# A nanobody against a phage helix-turn-helix domain

The nanobody covered a patch where an exposed β-strand lay beside a helix. The strand offered backbone hydrogen bonds, while the helix carried small and charged side chains. The target was a helix-turn-helix DNA binding domain protein from Caudoviricetes, the tailed phages. All structures and binding outcomes here were computed, not measured.

Target sequence: MKDTAPARARTTRTTELTTTRSLTLGDLGAFVRECEGEGWTPDASVTFHQQHGDRPGELSTYSLRVSETR

Starting nanobody: QVQLVESGGGSVQAGGSLRLSCAASGNTYLLERMGWFRQGPGKEREGVASIITGDGSTYYTDSVKGRFTISQDNAKNTIYLQMNSLKPEDTAMYFCAGKLGFTLRTNGKIRDGYWGRGTQVTVSS

The predicted pose of the binder on its target:
């Protein structure tokens, strides 16, 4: 049981909303409410991500995310 | 953000009819599709019928086509399942479900919809 201290006791916390169509104002509202319920503060930074669908039948995705590493 | 409450379940003789209701409350504008699932004794849960809230398009599993009708009253945020010509095989717990137009993920936990508590339908021979 020697040297049991974790080298990195880091955790990443993320709340994310994803769609396969353009985001709407309703989606933004739902994301904010989810973040509030998860304890995020109003100053949390929100990032937007888009991933292109490159193949037939593959849809693009659109995401809102807040995250932090502690 | 959304609650779904089913009602209208009960016992009926084969050949009879029942009408299920599912009232949605809360941020109901977020729901893209609503529908009914059922789970019979010893069986996996299966989809029964659904409706796209925006355009009213409906979908039915083959075993209920022509007997069951899903409908919506958007003013009351309610969907209905009219069940006619009921058979013993229709005996199940019926669940209302609503699907969001998005997926929420928090540390691997996913939410893309809501479920009601279920209402029992029993069809006797």
């Amino acid at each position: 049981m020697k040297d049991t201290a974790p080298a990195r006791a880091r955790t990443t916390r993320t709340t994310e909303l994803t769609t396969t169509r353009s985001l709407t104002l309703g989606d933004l509202g739902a994301f904010v409410r989810e973040c509030e319920g998860e304890g995020w503060t109003p100053d949390a930074s929100v990032t937007f991500h888009q991933q292109h669908g490159d193949r037939p039948g593959e849809l693009s995705t659109y995401s809102l995310r807040v995250s932090e590493t502690r | 953000q959304v609650q779904l409450v089913e009602s209208g379940g009960g016992s009926v003789q084969a050949g009879g009819s029942l009408r299920l209701s599912c009232a949605a409350s809360g941020n109901t504008y977020l729901l893209e599709r609503m529908g009914w699932f059922r789970q019979g004794p010893g069986k996996e849960r299966e989809g029964v019928a659904s409706i796209i809230t925006g355009d009213g398009s409906t979908y039915y599993t083959d075993s209920v086509k022509g007997r069951f009708t899903i409908s919506q009253d958007n003013a009351k945020n309610t969907i209905y399942l009219q069940m006619n010509s009921l058979k013993p095989e229709d005996t199940a717990m019926y669940f209302c479900a609503g699907k969001l137009g998005f997926t929420l993920r928090t540390n691997g936990k996913i939410r893309d919809g809501y479920w009601g508590r279920g209402t029992q339908v029993t069809v006797s021979s």

Numbering runs sequentially along each chain, without an antibody scheme. Each design mutated the best nanobody so far, called the reference, and was compared with it.

## 1. Asn107Arg

Asn107, in the binder's CDR3 loop, hydrogen-bonded to the backbone of target Thr14. With Asn107Arg, predicted binding stayed about the same, and the reference stood. Arginine formed a salt bridge with target Glu38, but lost the Thr14 bonds and approached the like charge of target Arg13. Gains and losses may have cancelled.

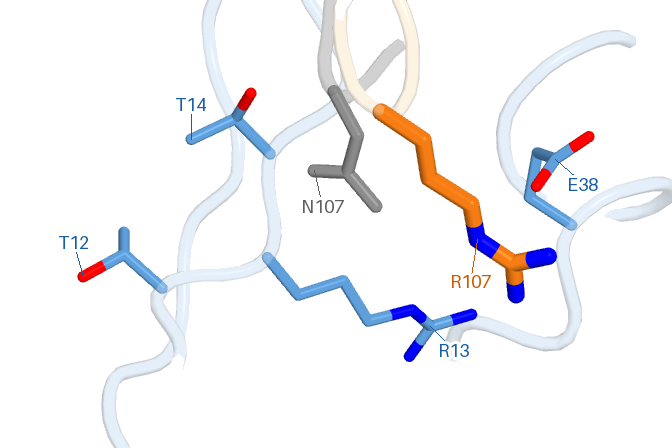
Asn107Arg near target Arg13, Thr14 and Glu38, with the old side chain gray, the new one orange and target residues blue. Throughout, dashed lines are the polar contacts of just the one model drawn; the description keeps to bonds found in a majority of the models.

## 2. Thr103Val

Thr103, also in CDR3, paired backbone to backbone with target Thr18. Predicted binding with Thr103Val improved, making this the new reference. Valine kept the same bond, so the contacts did not explain the gain. Its strong preference for strand geometry may have helped.

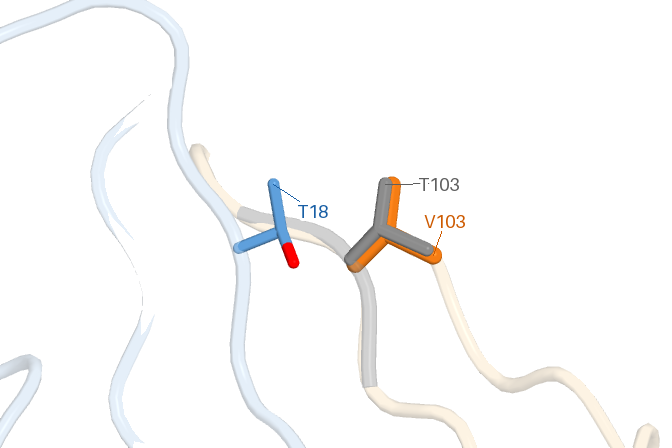
Thr103Val beside target Thr18.

## 3. Phe102Ile, Val103Ile and Leu104Pro

In CDR3, Phe102 rested against target Leu17 and Ala30, Val103 paired with Thr18, and Leu104 touched Leu17 and Glu34. Under these mutations, the modelled interface became far weaker, with no reliable placement of the nanobody. Proline, which lacks a backbone NH and disrupts strands, was a plausible culprit, though it was not tested alone.

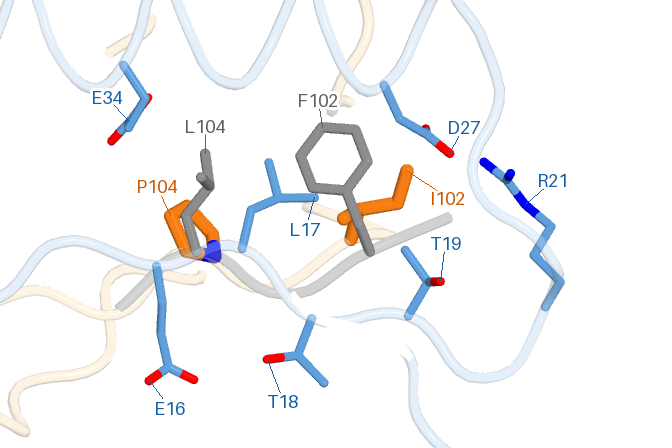
Phe102Ile and Leu104Pro near target Leu17, Thr18 and Glu34.

## 4. Leu30Gln

Leu30, in the binder's CDR1, lay against Gly26 and Ala30 of the target helix. Comparing Leu30Gln with the reference, the predicted advantage went to the reference. Glutamine found no lasting contact, and binder Thr106 lost its hydrogen bond to target Thr15. This flat, nonpolar stretch of helix probably suited leucine better than an amide.

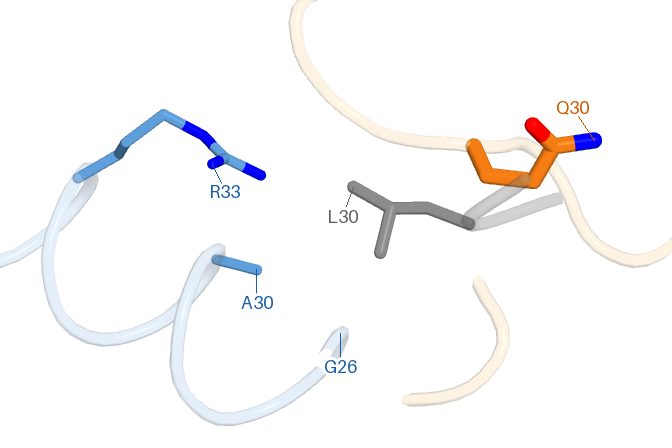
Leu30Gln facing target Gly26, Ala30 and Arg33.

## 5. Thr106Ala

Thr106, in CDR3, hydrogen-bonded to target Thr15 and leaned on Glu38. Thr106Ala left predicted binding roughly as it was, and was not kept. Alanine still touched both residues, although binder Asn107 lost a bond to the target's Thr14 backbone. The threonine hydroxyl appeared dispensable.

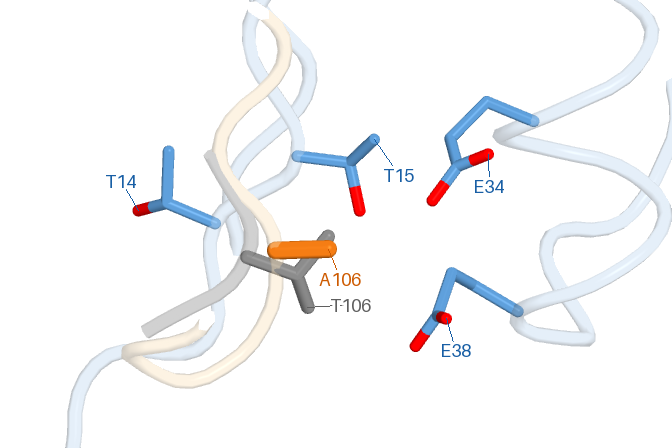
Thr106Ala near target Thr15 and Glu38.

## 6. Arg105Lys, Thr106Tyr and Asn107Arg

These CDR3 residues followed the target strand: Arg105 paired with the backbone of Glu16, Thr106 bonded to Thr15, and Asn107 paired with Thr14. With all three mutations, predicted binding fell sharply, and the binder's position became uncertain. Asn107Arg had been tolerated alone, but changing three neighbours together may have upset the strand pairing.

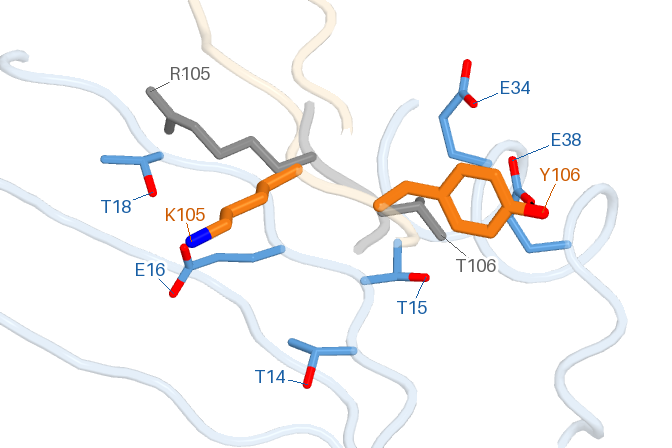
Thr106Tyr and Arg105Lys near target Thr15, Glu16 and Glu38.

## 7. Tyr29Trp, Leu30His and Gly101Lys

In CDR1, Tyr29 grazed target Gly26 and Arg33, while Leu30 covered Gly26 and Ala30. The backbone of CDR3's Gly101 hydrogen-bonded to target Arg21. Predicted binding with these mutations worsened greatly, and no dependable complex emerged. A polar replacement for Leu30 echoed design 4, but the individual effects could not be separated.

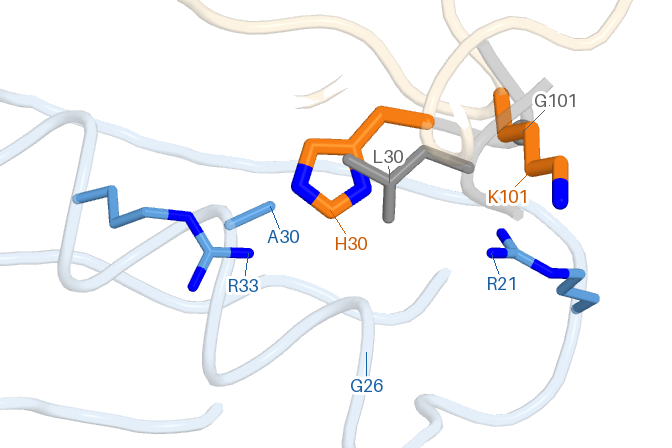
Leu30His and Gly101Lys near target Arg21, Gly26 and Ala30.

## 8. Val103Met, Thr106His and Arg111Asn

In CDR3, Val103 paired with target Thr18, Thr106 touched Thr15 and Glu38, and Arg111 formed a salt bridge with Glu34. Under these mutations, the modelled interface became neither clearly stronger nor weaker, so the reference stayed.

Methionine preserved the backbone pairing, and histidine hydrogen-bonded to target Thr15 and Glu34. Binder Gln1 and Asn27 also reached Glu34. These gains may have offset Asn111's disengagement and the contacts lost by binder Leu30 and Gly101.

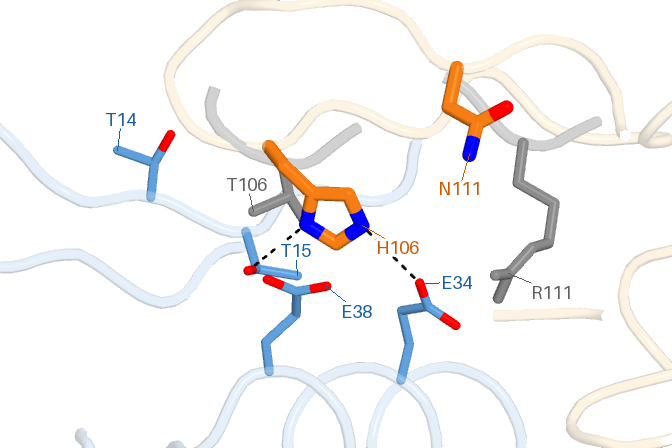
Thr106His and Arg111Asn near target Thr15, Glu34 and Glu38.

## 9. Asn27Glu, Leu104Val and Thr106Arg

CDR1's Asn27 brushed target Arg33. In CDR3, Leu104 lay against target Leu17 and Glu34, and Thr106 met Thr15 and Glu38. Against the reference, the prediction was a near tie, and nothing was carried forward.

Valine kept leucine's partners. Glu27 formed a salt bridge with target Arg33, as did Arg106 with Glu34 and Glu38. Exposed charge pairs often add little, since they must compete with water.

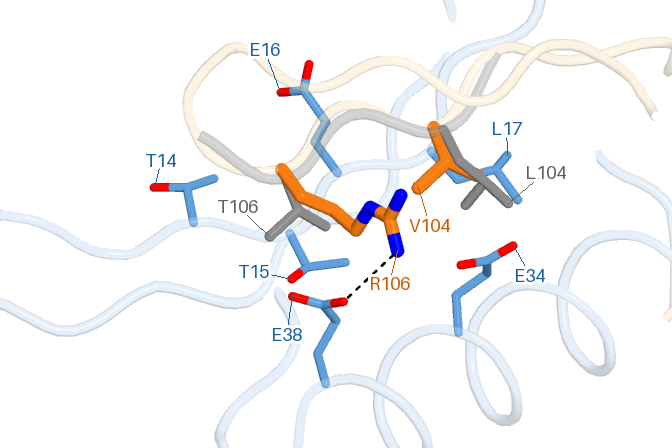
Thr106Arg and Leu104Val near target Leu17, Glu34 and Glu38.

## 10. Gly101Leu, Thr106Ser and Asn107Gly

In CDR3, Gly101 bonded to target Arg21, Thr106 to Thr15, and Asn107 to Thr14. The mutations greatly weakened predicted binding. Leucine merely rested against Arg21, while serine bonded to Thr15 and Glu38. Glycine kept the Thr14 backbone pairing but lost asparagine's additional bond, and its flexibility may have loosened the loop.

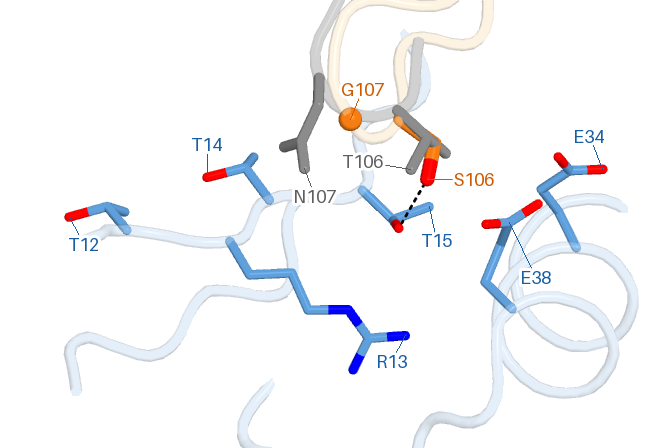
Thr106Ser and Asn107Gly near target Thr14, Thr15 and Glu38.

## 11. Val103Tyr, Thr106Arg and Asn107Ser

Binder Val103, Thr106 and Asn107 hydrogen-bonded along the target strand, to Thr18, Thr15 and Thr14 respectively. With these mutations, predicted binding dropped steeply, leaving no trustworthy binding geometry. Arg106 had been accommodated in design 9, so suspicion fell more on the bulky Tyr103, the loss of Asn107, or the combination.

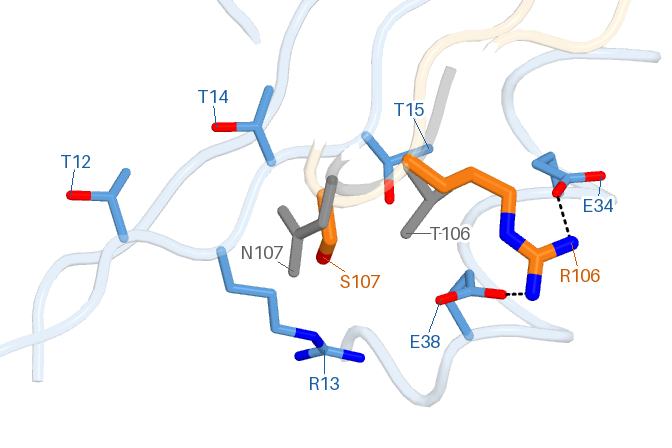
Thr106Arg and Asn107Ser near target Thr14, Thr15 and Glu38.

## 12. Gly101Arg

Gly101 in CDR3 met target Arg21 through its backbone. Predicted binding with Gly101Arg improved, and this became the reference. Arginine kept that bond and added a salt bridge to target Asp27, which perhaps outweighed repulsion from Arg21. Contacts also shifted elsewhere: binder Gln1 and Asn27 engaged the helix, while Leu30, Phe102 and Leu104 each lost some packing.

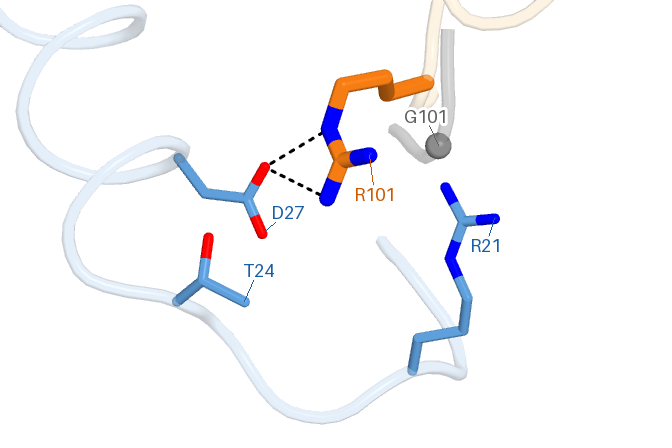
Gly101Arg near target Arg21, Thr24 and Asp27.

## 13. Leu104Ile, Thr106Asn and Asn107Tyr

In the new reference's CDR3, Leu104 touched target Glu34, Thr106 bonded to Glu38, and Asn107 held Thr14. Under these mutations, the modelled interface became much weaker.

Isoleucine reached target Leu17, Asn106 bonded to Thr15, and tyrosine lay against Thr12 and Arg13 while keeping the backbone pairing. However, Asn107's extra bond to Thr14 vanished, as did binder Arg111's salt bridges to target Glu34 and Glu38. The new packing apparently could not compensate.

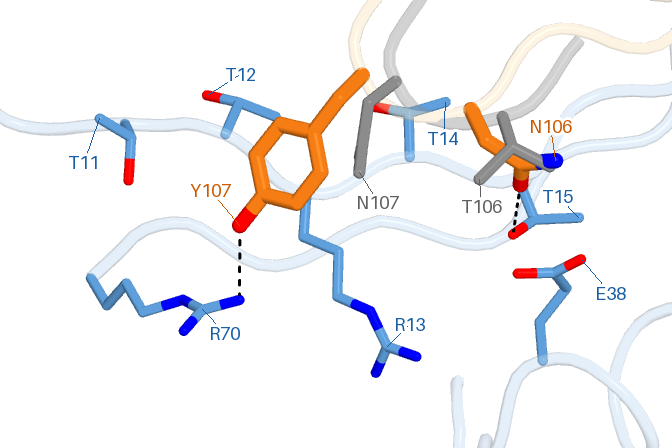
Asn107Tyr and Thr106Asn near target Thr12, Arg13, Thr15 and Glu38.

## 14. Gly108Ser

Gly108, in CDR3, only skimmed target Thr14. Between Gly108Ser and the reference, the prediction favored the reference. Serine made no stable contact. Binder Arg105 gained a salt bridge to target Glu16, but Thr106 and Arg111 lost their bonds to the helix glutamates. Glycine may have allowed a bend that positioned those residues.

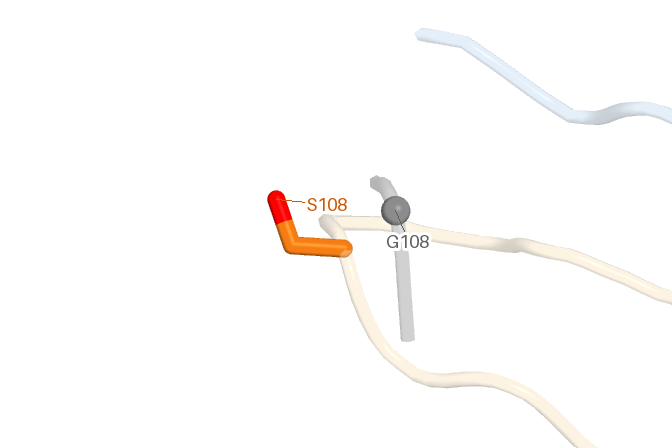
Gly108Ser, with no target residue close enough to be drawn.

## 15. Tyr29Leu, Phe102Tyr and Thr106Tyr

CDR1's Tyr29 now bonded to target Thr24 and covered Gly26, Asp27 and Ala30. In CDR3, Phe102 touched target Leu17 and Asp27, and Thr106 bonded to Glu38. Together, the mutations strengthened predicted binding, and all three entered the reference.

Leu29 retained only target Ala30. Tyr102 spanned target Leu17, Thr19, Asp27 and Ala30, hydrogen-bonding to Asp27. Tyr106 lay across target Thr15, Glu34 and Glu38, bonding to Glu34. Both rings thus linked strand to helix, a plausible source of the gain, although no mutation was isolated.

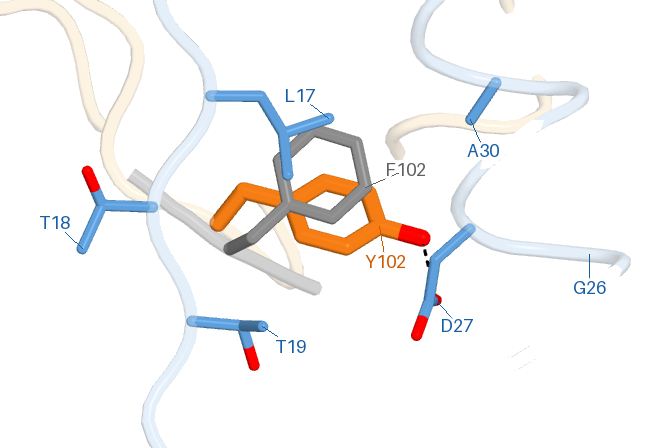
Phe102Tyr near target Leu17, Thr19, Asp27 and Ala30.

## 16. Asn27Pro, Leu29Tyr and Tyr102Trp

In CDR1, Asn27 bonded to target Glu34 and the Ala30 backbone, and Leu29 touched Ala30. CDR3's Tyr102 bridged strand and helix. With these mutations, predicted binding went down substantially.

Proline only grazed target Arg33, while Tyr29 bonded to it. Tryptophan kept a bond to target Asp27 but left Ala30. Binder Gln1 lost its bonds to the helix, and Arg105 its salt bridge. Removing Asn27's hydrogen bonds probably contributed.

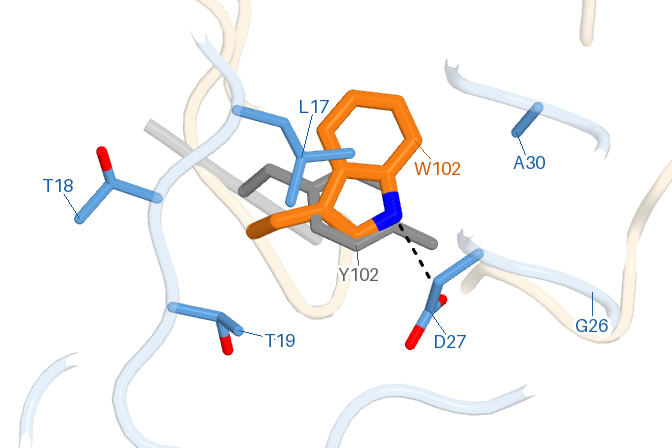
Tyr102Trp near target Leu17, Thr19, Asp27 and Ala30.

## What the predictions favor

Design 15 was the best overall, carrying Tyr29Leu, Gly101Arg, Phe102Tyr, Thr103Val and Thr106Tyr. It had a confidently modelled interface and far better predicted binding than the start.

Final nanobody: QVQLVESGGGSVQAGGSLRLSCAASGNTLLLERMGWFRQGPGKEREGVASIITGDGSTYYTDSVKGRFTISQDNAKNTIYLQMNSLKPEDTAMYFCAGKLRYVLRYNGKIRDGYWGRGTQVTVSS

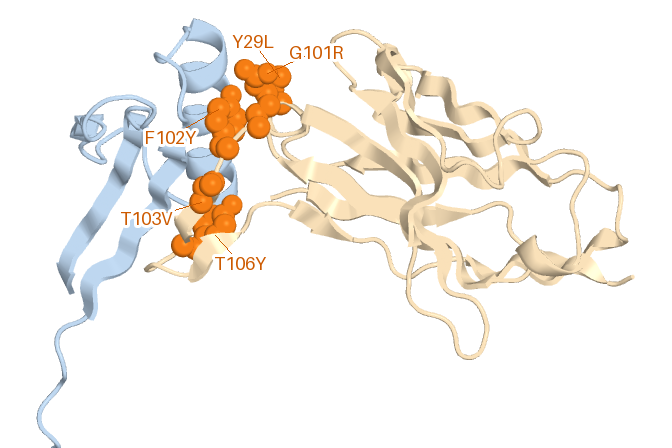
The final complex, with the target pale blue, the binder pale orange and side chains that differ from the start as orange spheres.

The predictions favored a CDR3 running along the target strand, with binder positions 103, 105 and 107 pairing with the backbones of Thr18, Glu16 and Thr14. Valine suited 103, and no design replacing Asn107 came out ahead. Leu104 covered target Leu17, while tyrosines at 102 and 106 combined broad packing with hydrogen bonds to the helix's acidic residues. Arginine beat glycine at 101, although its salt bridge to target Asp27 was absent from the final model. Binder Gln1, Asn27 and Leu29 completed the contact with the helix.

The predictions argued against glutamine at binder position 30 and serine at 108 and, less certainly, against proline at 27 or 104. Extra salt bridges were no guarantee of progress. They favored preserving the backbone pairing and adding side chains that reach from the target's strand to its helix.